# Editing a nanobody against a Luteimonas monooxygenase

The starting design is a 116-residue nanobody directed at an antibiotic biosynthesis monooxygenase from Luteimonas. All structures and binding changes here come from computation, not from laboratory measurement.

Target sequence: MPTSHADARYGLTGTMRATPGNRDAVVALLLRDVAELKPAGCHLYVVGLDPEDADLIRVTEVWDSRQAHRDSLQLPSVRAAIAEAMPMLTGEFTRTEFSAVGGLGLPE

Starting nanobody: QVQLQESGGGLVQAGGSLRLSCAASGNFSDDDFFGWYRQAPGKEREFVAGILVDFEFYADSVKGRFTISRDNAKNTVYLQMNSLKPEDTAVYYCAAYNEDSTGYYWGQGTQVTVSS

A model of the two together, with the target as the first chain:
Amino acid sequence: MPTSHADARYGLTGTMRATPGNRDAVVALLLRDVAELKPAGCHLYVVGLDPEDADLIRVTEVWDSRQAHRDSLQLPSVRAAIAEAMPMLTGEFTRTEFSAVGGLGLPE
Amino acid sequence: QVQLQESGGGLVQAGGSLRLSCAASGNFSDDDFFGWYRQAPGKEREFVAGILVDFEFYADSVKGRFTISRDNAKNTVYLQMNSLKPEDTAVYYCAAYNEDSTGYYWGQGTQVTVSS
């Protein structure tokens, strides 16, 4: 059954840069308590390592909506992870939003 | 376009205080991230303080001495720096990120020099 653009979920992909030596520690924080994201409306949460840049982390996410993603920032676990990770990040970020219209591994 | 302009840097004796300001142009709200970073000569840029919604967070090296705050009426973010130490000497940068951004917006930087 075709899905209209209005039914698409909120997609977000981007990068962040760890300070030298801290990439693994940041990844550990990003992966801590991730089970709490599902009831908050997250459908996909992938944390990846850039194969050529030892400090660069890639993240791709799919959420019920932009609002669900925004509301997740109020979760105590998310706030704690942000507070612990930000001192290990340079502040270099990229972000691209997309409409997630479907995919293998996503709910239909 | 978003533009950020820092001010309030200068020379101060150890133990003194300074207040940095970051005036923002463009559409920003309480939902947007604002932060302060600093870079000393020969070192990587490092996080100092950030504010997201009502949540303030700080690097361990400045916790208890620095306070970030926001004045929405002036679209301005502040960094109150107390009990300054020579190791706080750096160029301080304001950074902002909103949900429409594809990356951070950065200011030009303001120099803070703390003499012993």
């Amino acid at each position: 059954m075709p899905t209209s653009h209005a039914d698409a979920r909120y997609g977000l992909t981007g990068t962040m840069r760890a300070t030298p030596g801290n990439r693994d520690a940041v990844v550990a924080l990003l992966l801590r308590d991730v089970a709490e994201l599902k009831p908050a409306g997250c459908h996909l949460y992938v944390v990846g390592l850039d194969p050529e840049d030892a400090d660069l982390i890639r993240v791709t996410e799919v959420w019920d909506s932009r609002q669900a993603h925004r509301d997740s920032l109020q979760l105590p676990s998310v706030r704690a992870a942000i507070a612990e990770a930000m001192p290990m990040l340079t502040g270099e970020f990229t972000r691209t939003e997309f409409s997630a219209v479907g995919g293998l591994g996503l709910p239909e | 376009q978003v533009q950020l302009q820092e001010s309030g840097g200068g020379l101060v004796q150890a133990g003194g205080s300074l207040r940095l300001s970051c005036a923002a142009s463009g559409n920003f709200s309480d939902d947007d991230f604002f932060g302060w970073y600093r870079q000393a000569p020969g070192k990587e840029r490092e996080f100092v303080a950030g504010i997201l919604v009502d949540f303030e967070f700080y690097a361990d090296s400045v916790k208890g001495r620095f306070t970030i705050s926001r004045d929405n009426a002036k679209n301005t973010v502040y960094l109150q720096m107390n009990s300054l130490k020579p190791e706080d000497t750096a160029v301080y940068y304001c950074a902002a990120y909103n949900e429409d951004s594809t990356g951070y917006y950065w200011g030009q930087g303001t120099q803070v020099t703390v003499s012993s």

Residues are numbered sequentially along each chain, not by an antibody scheme.

The nanobody spans a helical surface and a neighbouring strand. On the helical side, its CDR1 residue D31 and CDR3 residue E99 pair with target R70, with E99 also reaching R66, while D54 in CDR2 pairs with target R79. Binder F33, F47, F55 and F57 cover the target's I82, A83, M86 and P87. Binder Y37, Y97, T102, Y104 and W106 line the target's loop and strand from T90 to R95.

Each trial edits the best design so far and is compared with it.

## Trial 1

Problem: Is the predicted effect of Y104N, in CDR3, on affinity positive, negative, or null?

Solution: Positive. The tyrosine packs against target G91 and F93, whereas asparagine hydrogen-bonds to the G91 backbone, and binder Y97 gains contact with F93. A short amide seems well suited to this accessible backbone. Y104N is carried forward.

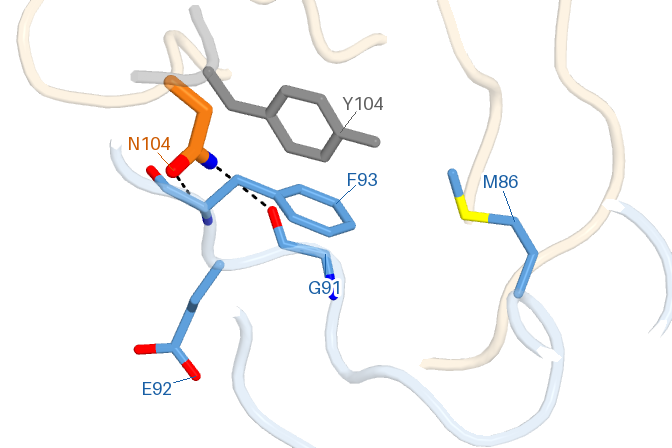
Y104N beside target G91, E92 and F93, with the old side chain gray, the new one orange and target residues blue. Each close-up shows one of several predicted models, with close polar atoms joined by dashes; a bond that most other predictions lack is treated as absent in the text.

## Trial 2

Problem: Is the target expected to be bound less tightly after T102W/N104Y in CDR3?

Solution: Yes, far less tightly. Restoring tyrosine removes the hydrogen bond to target G91, and W102 rests on target T96 without threonine's backbone bond to R95. The pose shifts, costing CDR2 some hydrophobic contacts. Either edit could contribute, and both are discarded.

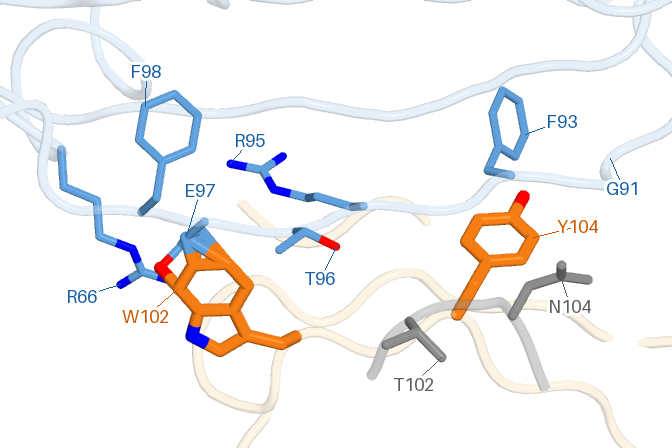
T102W/N104Y with target G91, F93, R95 and T96.

## Trial 3

Problem: Classify F57G/G103D/N104Q, spanning CDR2 and CDR3, as predicted to be affinity-enhancing, affinity-reducing, or neutral.

Solution: Strongly affinity-reducing. The complex cannot be modelled reliably, so the new contacts are unknown. Glycine removes the ring covering target I82, A83 and M86, and glutamine lengthens the amide that bonds to G91. These are plausible but unseparated causes, and no edit is kept.

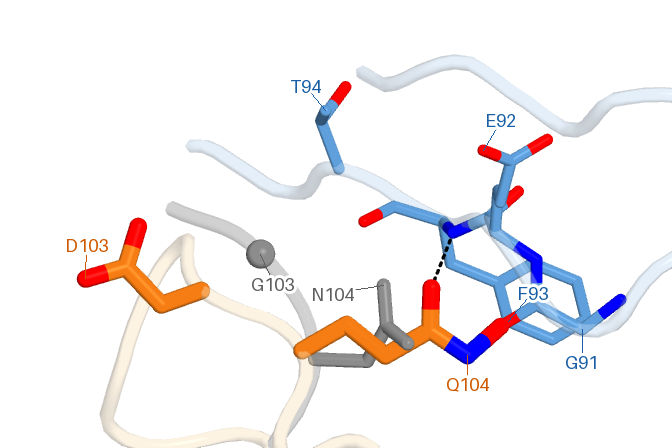
G103D/N104Q near target G91, E92, F93 and T94.

## Trial 4

Problem: True or false: F55L, in CDR2, is predicted to cost the binder some binding.

Solution: True; binding is lost. Phenylalanine touches target R79 and I82, while leucine touches L73 and R79. Framework contacts also rearrange. Leucine may fit less well because it gives up I82 without offering a polar group in exchange. F55 stays.

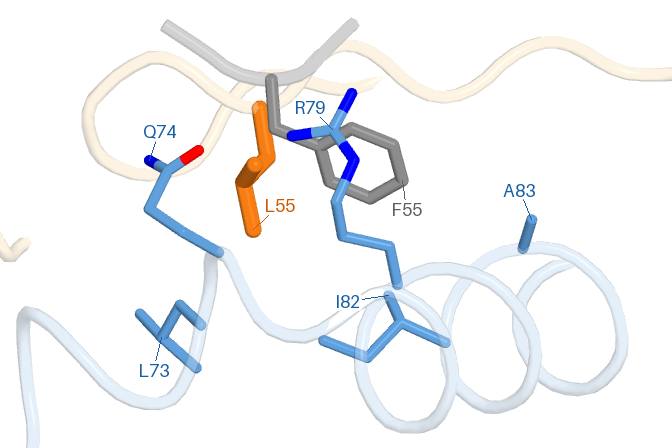
F55L among target L73, Q74, R79 and I82.

## Trial 5

Problem: Does D31E/L52I/F57W, in CDR1 and CDR2, have a positive, negative, or null effect on predicted affinity?

Solution: Negative. E31 adds a salt bridge to target R66, and W57 covers the same residues as phenylalanine, but I52 largely loses leucine's contact with target L73. The extra charge pair is not enough to make the combination favorable, and it is dropped.

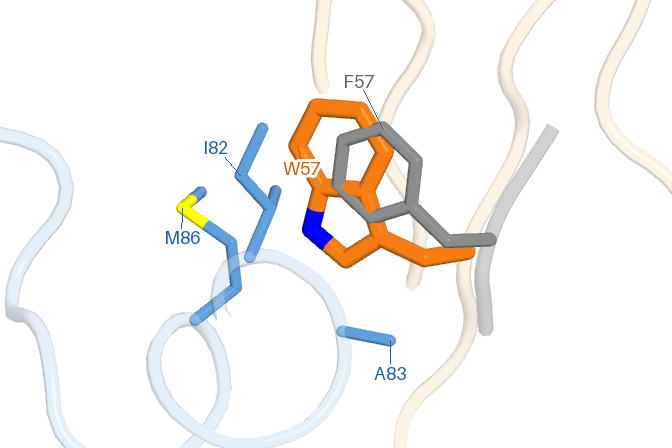
F57W against target I82, A83 and M86.

## Trial 6

Problem: Will modelled binding be less tight after D31H/T102L/N104R, in CDR1 and CDR3?

Solution: Yes, less tight. Histidine gives up the salt bridge to target R70, and L102 trades a backbone bond for packing along target R95 to E97. R104 still bonds to G91. In the shifted pose, binder D100 pairs with target R66 and R70, apparently without making up the losses. The edits are discarded.

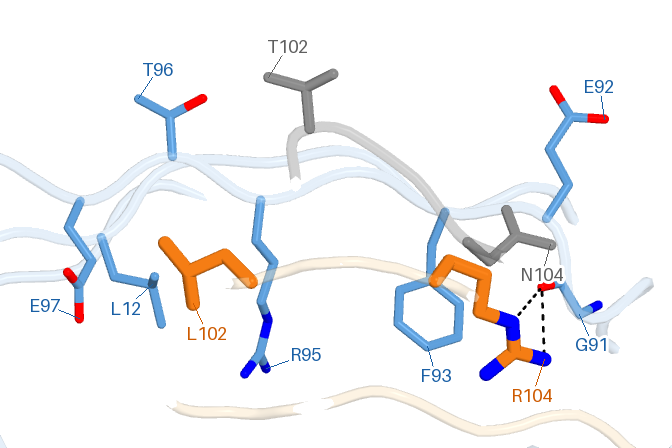
T102L/N104R along target G91, F93, R95, T96 and E97.

## Trial 7

Problem: Classify the predicted effect of F57L/T102W, in CDR2 and CDR3, as affinity-enhancing, affinity-reducing, or neutral.

Solution: Affinity-reducing. Leucine keeps target A83 and M86 but misses I82. Tryptophan packs on target R95 instead of bonding to its backbone, and binder E99 loses target R66. Every large residue tried at 102 loses that backbone bond, though always alongside other edits. Neither edit is kept.

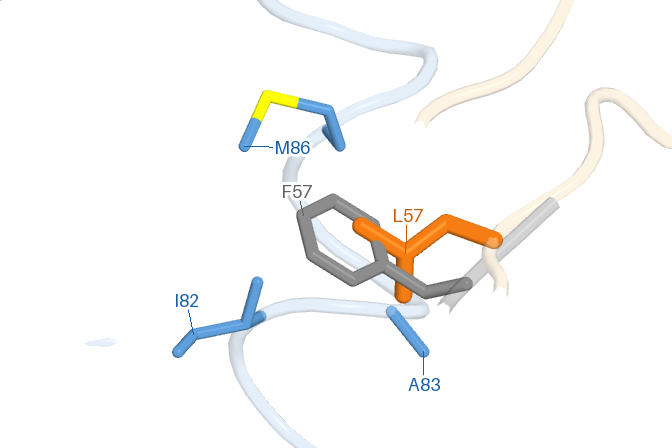
F57L beside target I82, A83 and M86.

## Trial 8

Problem: True or false: D54E, in CDR2, would cost some predicted binding.

Solution: True; binding is lost. Aspartate hydrogen-bonds to target Q74 and pairs with R79, while glutamate makes no lasting contact. Nearby F55 and F57 lose some packing too. With charge unchanged, the extra methylene probably fits the local geometry poorly. D54 stays.

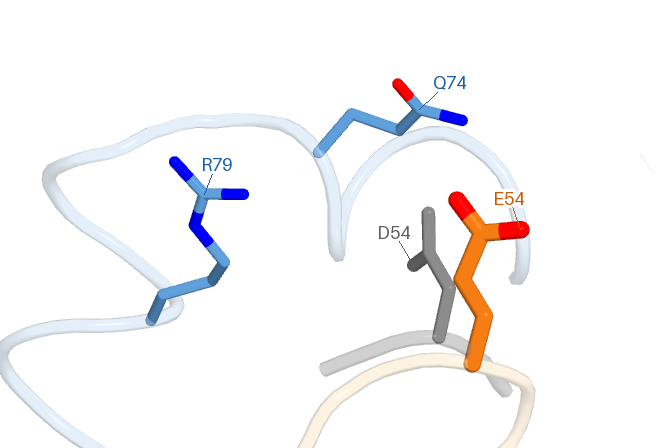
D54E near target Q74 and R79.

## Trial 9

Problem: Is the computed effect of G103D, in CDR3, positive, negative, or null?

Solution: Essentially null. Both residues only graze target F93 and T94, so the new charge has little to engage. This suggests that G103D alone does not account for trial 3. Glycine is retained.

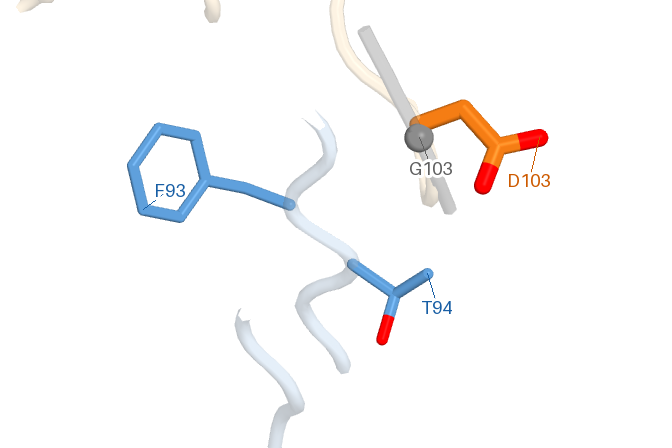
G103D near target F93 and T94.

## Trial 10

Problem: Is the target predicted to be bound less tightly after F57Y in CDR2?

Solution: No, more tightly. The ring keeps target I82 and A83 and exchanges M86 for R79. Binder F55 moves from I82 toward target Q74, and D54 loses its salt bridge. Tyrosine's polar tip may suit the surroundings of R79, although the contacts do not clearly explain the gain. F57Y is carried forward.

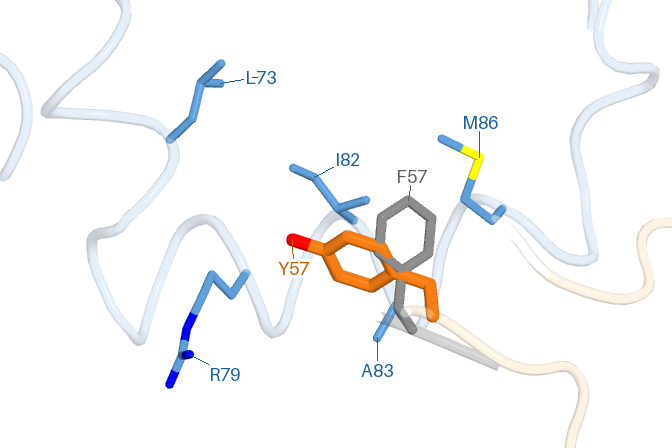
F57Y among target R79, I82, A83 and M86.

## Trial 11

Problem: Classify F33V, in CDR1, as affinity-enhancing, affinity-reducing, or neutral in the prediction.

Solution: Affinity-reducing. Phenylalanine packs against target M86, whereas valine has no consistent contact and is probably too short for this hydrophobic patch. Salt bridges gained to target R70 and R79 do not offset the change. F33 stays.

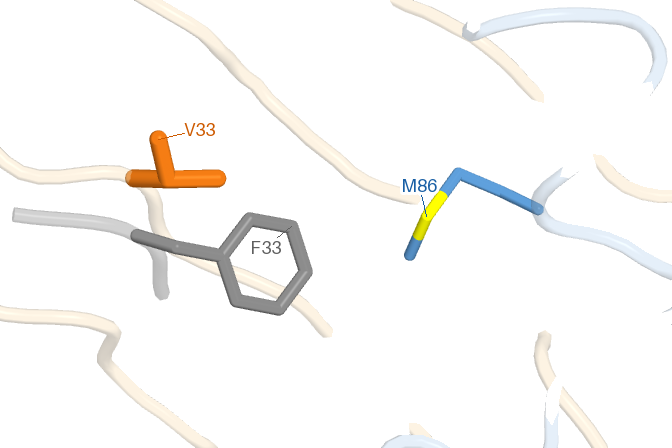
F33V beside target M86.

## Trial 12

Problem: True or false: Y57N, in CDR2, is expected to cost binding.

Solution: True, and the loss is large. Asparagine hydrogen-bonds to the backbone of target A83 and touches P87, but leaves R79 and I82. The pose shifts and several other packing contacts disappear, which may outweigh the new bond. Y57 stays.

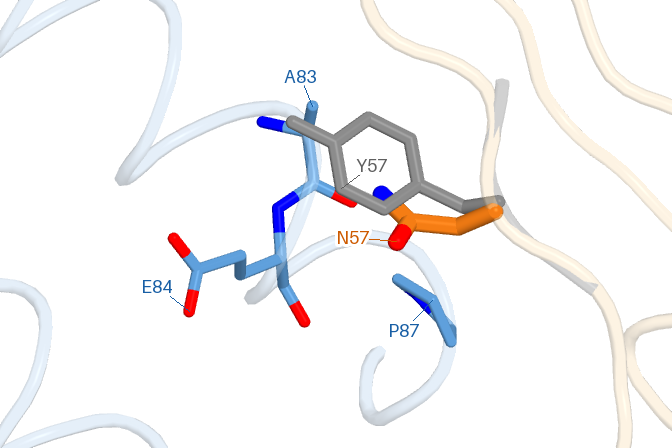
Y57N with target A83, E84 and P87, the earlier binder superimposed on the new pose.

## Trial 13

Problem: Is the predicted effect of F55N/T102S, in CDR2 and CDR3, positive, negative, or null?

Solution: Positive. N55 keeps phenylalanine's contact with target R79 and adds hydrogen bonds to Q74 and the L73 backbone, which leucine could not offer. Position 102 has little target contact before or after, while binder E99 gains a salt bridge to target R95. The amide is a plausible contributor, but neither edit is isolated. Both are carried forward.

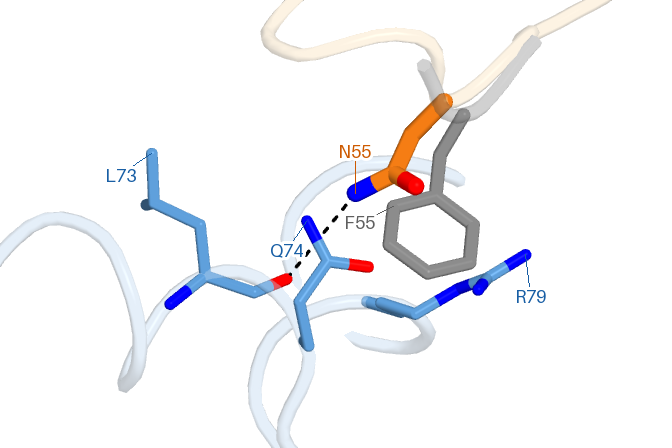
F55N with target L73, Q74 and R79.

## Trial 14

Problem: Will the target be held less tightly, in the model, after D30E/Y57Q in CDR1 and CDR2?

Solution: Yes, far less tightly. The pose shifts, and both acids at binder positions 30 and 31 lose target R70. Glutamine leaves target R79 and I82 for E84 and P87. The resemblance to Y57N suggests that an amide at 57 displaces the binder. Both edits are dropped.

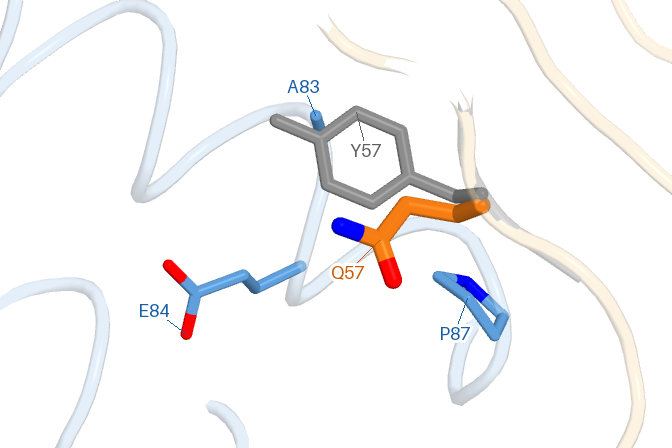
Y57Q with target A83, E84 and P87, the earlier binder superimposed on the new pose.

## Trial 15

Problem: Classify N104L, in CDR3, by its expected effect: affinity-enhancing, affinity-reducing, or neutral.

Solution: Strongly affinity-reducing. By now, N104 bonds to the backbone of target F93. Leucine is similar in size and still packs on E92 and F93, but its side chain cannot hydrogen-bond. Binder E99 also loses target R95. Polarity therefore appears to matter here, and N104 stays.

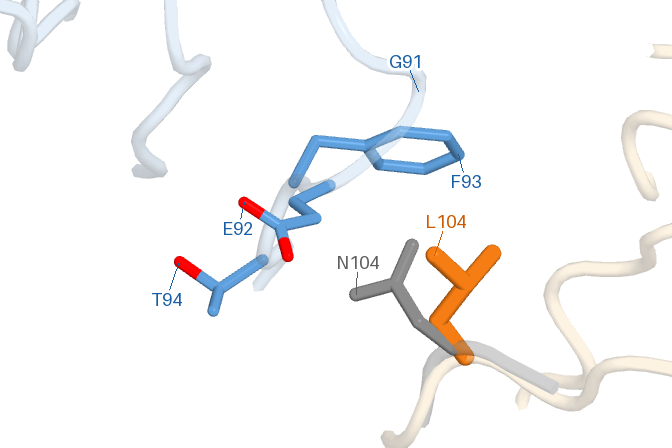
N104L beside target G91, E92, F93 and T94.

## Trial 16

Problem: True or false: D30E/V53L/Y57S, in CDR1 and CDR2, is predicted to cost binding.

Solution: False; it gains binding. E30 keeps the salt bridge to target R70, and L53 extends its packing from target L73 to Q74. Serine bonds to the A83 backbone and touches M86, perhaps fitting where the larger amides do not. Binder L52 moves onto target I82, while D54 and N55 both bond to R79. The credit cannot be divided, and all three edits are carried forward.

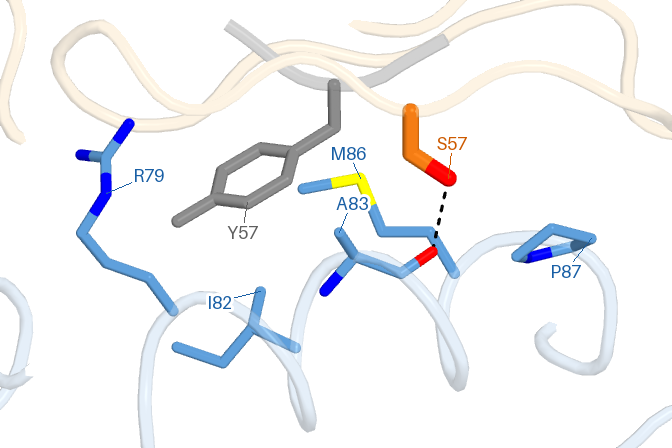
Y57S among target R79, I82, A83 and M86.

## Trial 17

Problem: Is the modelled effect of G50L/Y58I/E99F, in CDR2 and CDR3, positive, negative, or null?

Solution: Strongly negative. L50 gains packing on target M86, and I58 loses a marginal contact with P87. F99 touches target L73 and R95 but sacrifices the salt bridges to R66 and R95, and the pose shifts. Lost charge pairing or crowding at 50 could be responsible. None is kept.

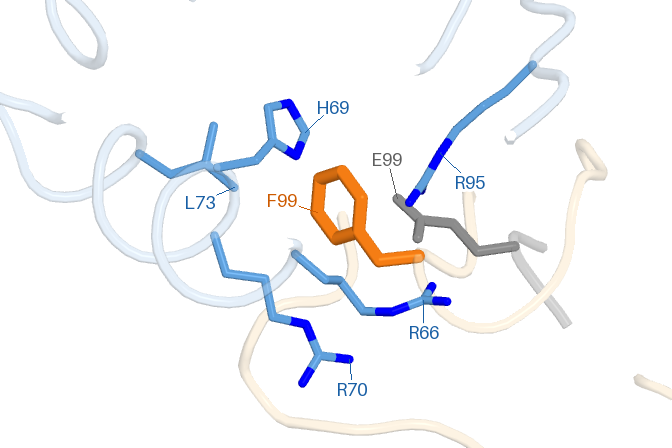
E99F among target R66, R70, L73 and R95.

## Trial 18

Problem: Is binding predicted to be less tight after F33I/D54G/Y58H, in CDR1 and CDR2?

Solution: No, about equally tight. Isoleucine keeps target F93 but loses M86, glycine gives up the R79 salt bridge, and histidine remains peripheral. New packing by binder L53 and Y97 may compensate. The salt bridge seems dispensable here, but the best design so far is unchanged.

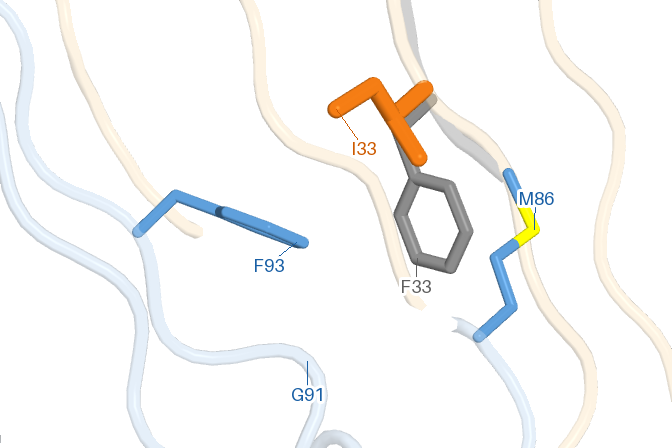
F33I near target M86, G91 and F93.

## Trial 19

Problem: Classify I51G/D54L/N104F, in CDR2 and CDR3, as predicted to be affinity-enhancing, affinity-reducing, or neutral.

Solution: Strongly affinity-reducing. G51 and L54 make no stable target contact, and F104 packs on target F93 and R95 without asparagine's backbone bond. The pose shifts, and binder Y37 loses its bond to target G91. The result echoes N104L, though the other edits may contribute. All are discarded.

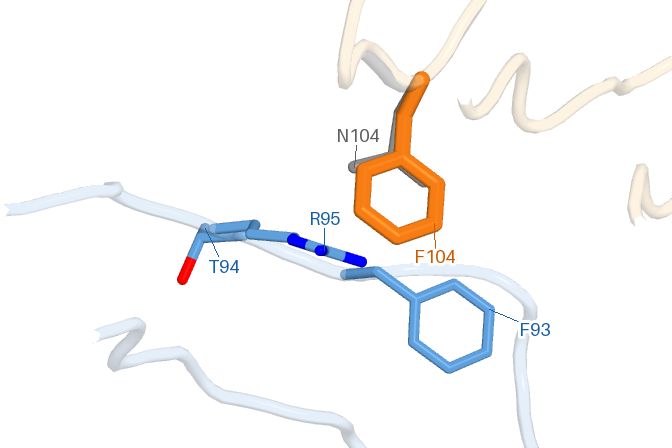
N104F with target F93, T94 and R95, the earlier binder superimposed on the new pose.

## What this target wants from a binder

The overall best comes from trial 16 and carries D30E/V53L/F55N/F57S/T102S/Y104N. Its interface is modelled with confidence, and its predicted binding is far better than the starting design's.

Final nanobody: QVQLQESGGGLVQAGGSLRLSCAASGNFSEDDFFGWYRQAPGKEREFVAGILLDNESYADSVKGRFTISRDNAKNTVYLQMNSLKPEDTAVYYCAAYNEDSSGNYWGQGTQVTVSS

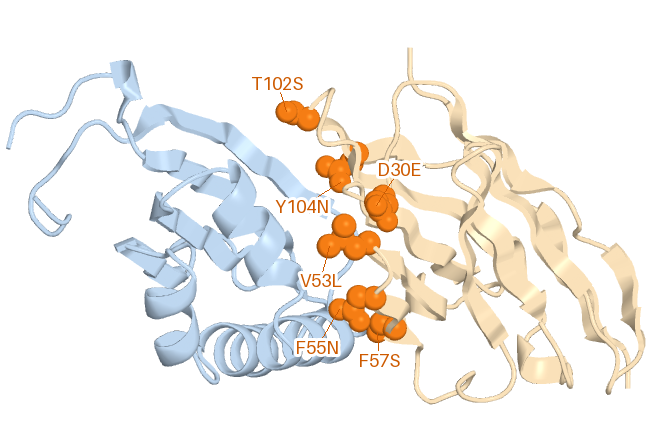
The final complex, with the target pale blue, the binder pale orange and side chains that differ from the start as orange spheres.

Along the target's G91 to F93 backbone, the predictions favor hydrogen-bond partners: asparagine at binder position 104, supported by framework Y37. They also favor acids at 30, 31 and 99, facing target R66, R70 and R95. Hydrophobic cover comes from binder F33, F47 and Y97 over target M86, P87 and F93, and from L52 and L53 against target I82 and L73.

Near target R79 and A83, the favored design uses asparagine at 55 and serine at 57 to reach the backbone, with a small residue at 102 across the interface. These choices are supported only in combination, while tyrosine at 57 improves on phenylalanine by itself.

The predictions argue against hydrophobic residues at 104, amides at 57, valine at 33, leucine at 55 and glutamate at 54, and less directly against bulk at 102. An added hydrogen bond or salt bridge is no guarantee of a gain, and every variant that shifts the pose is predicted to bind less well.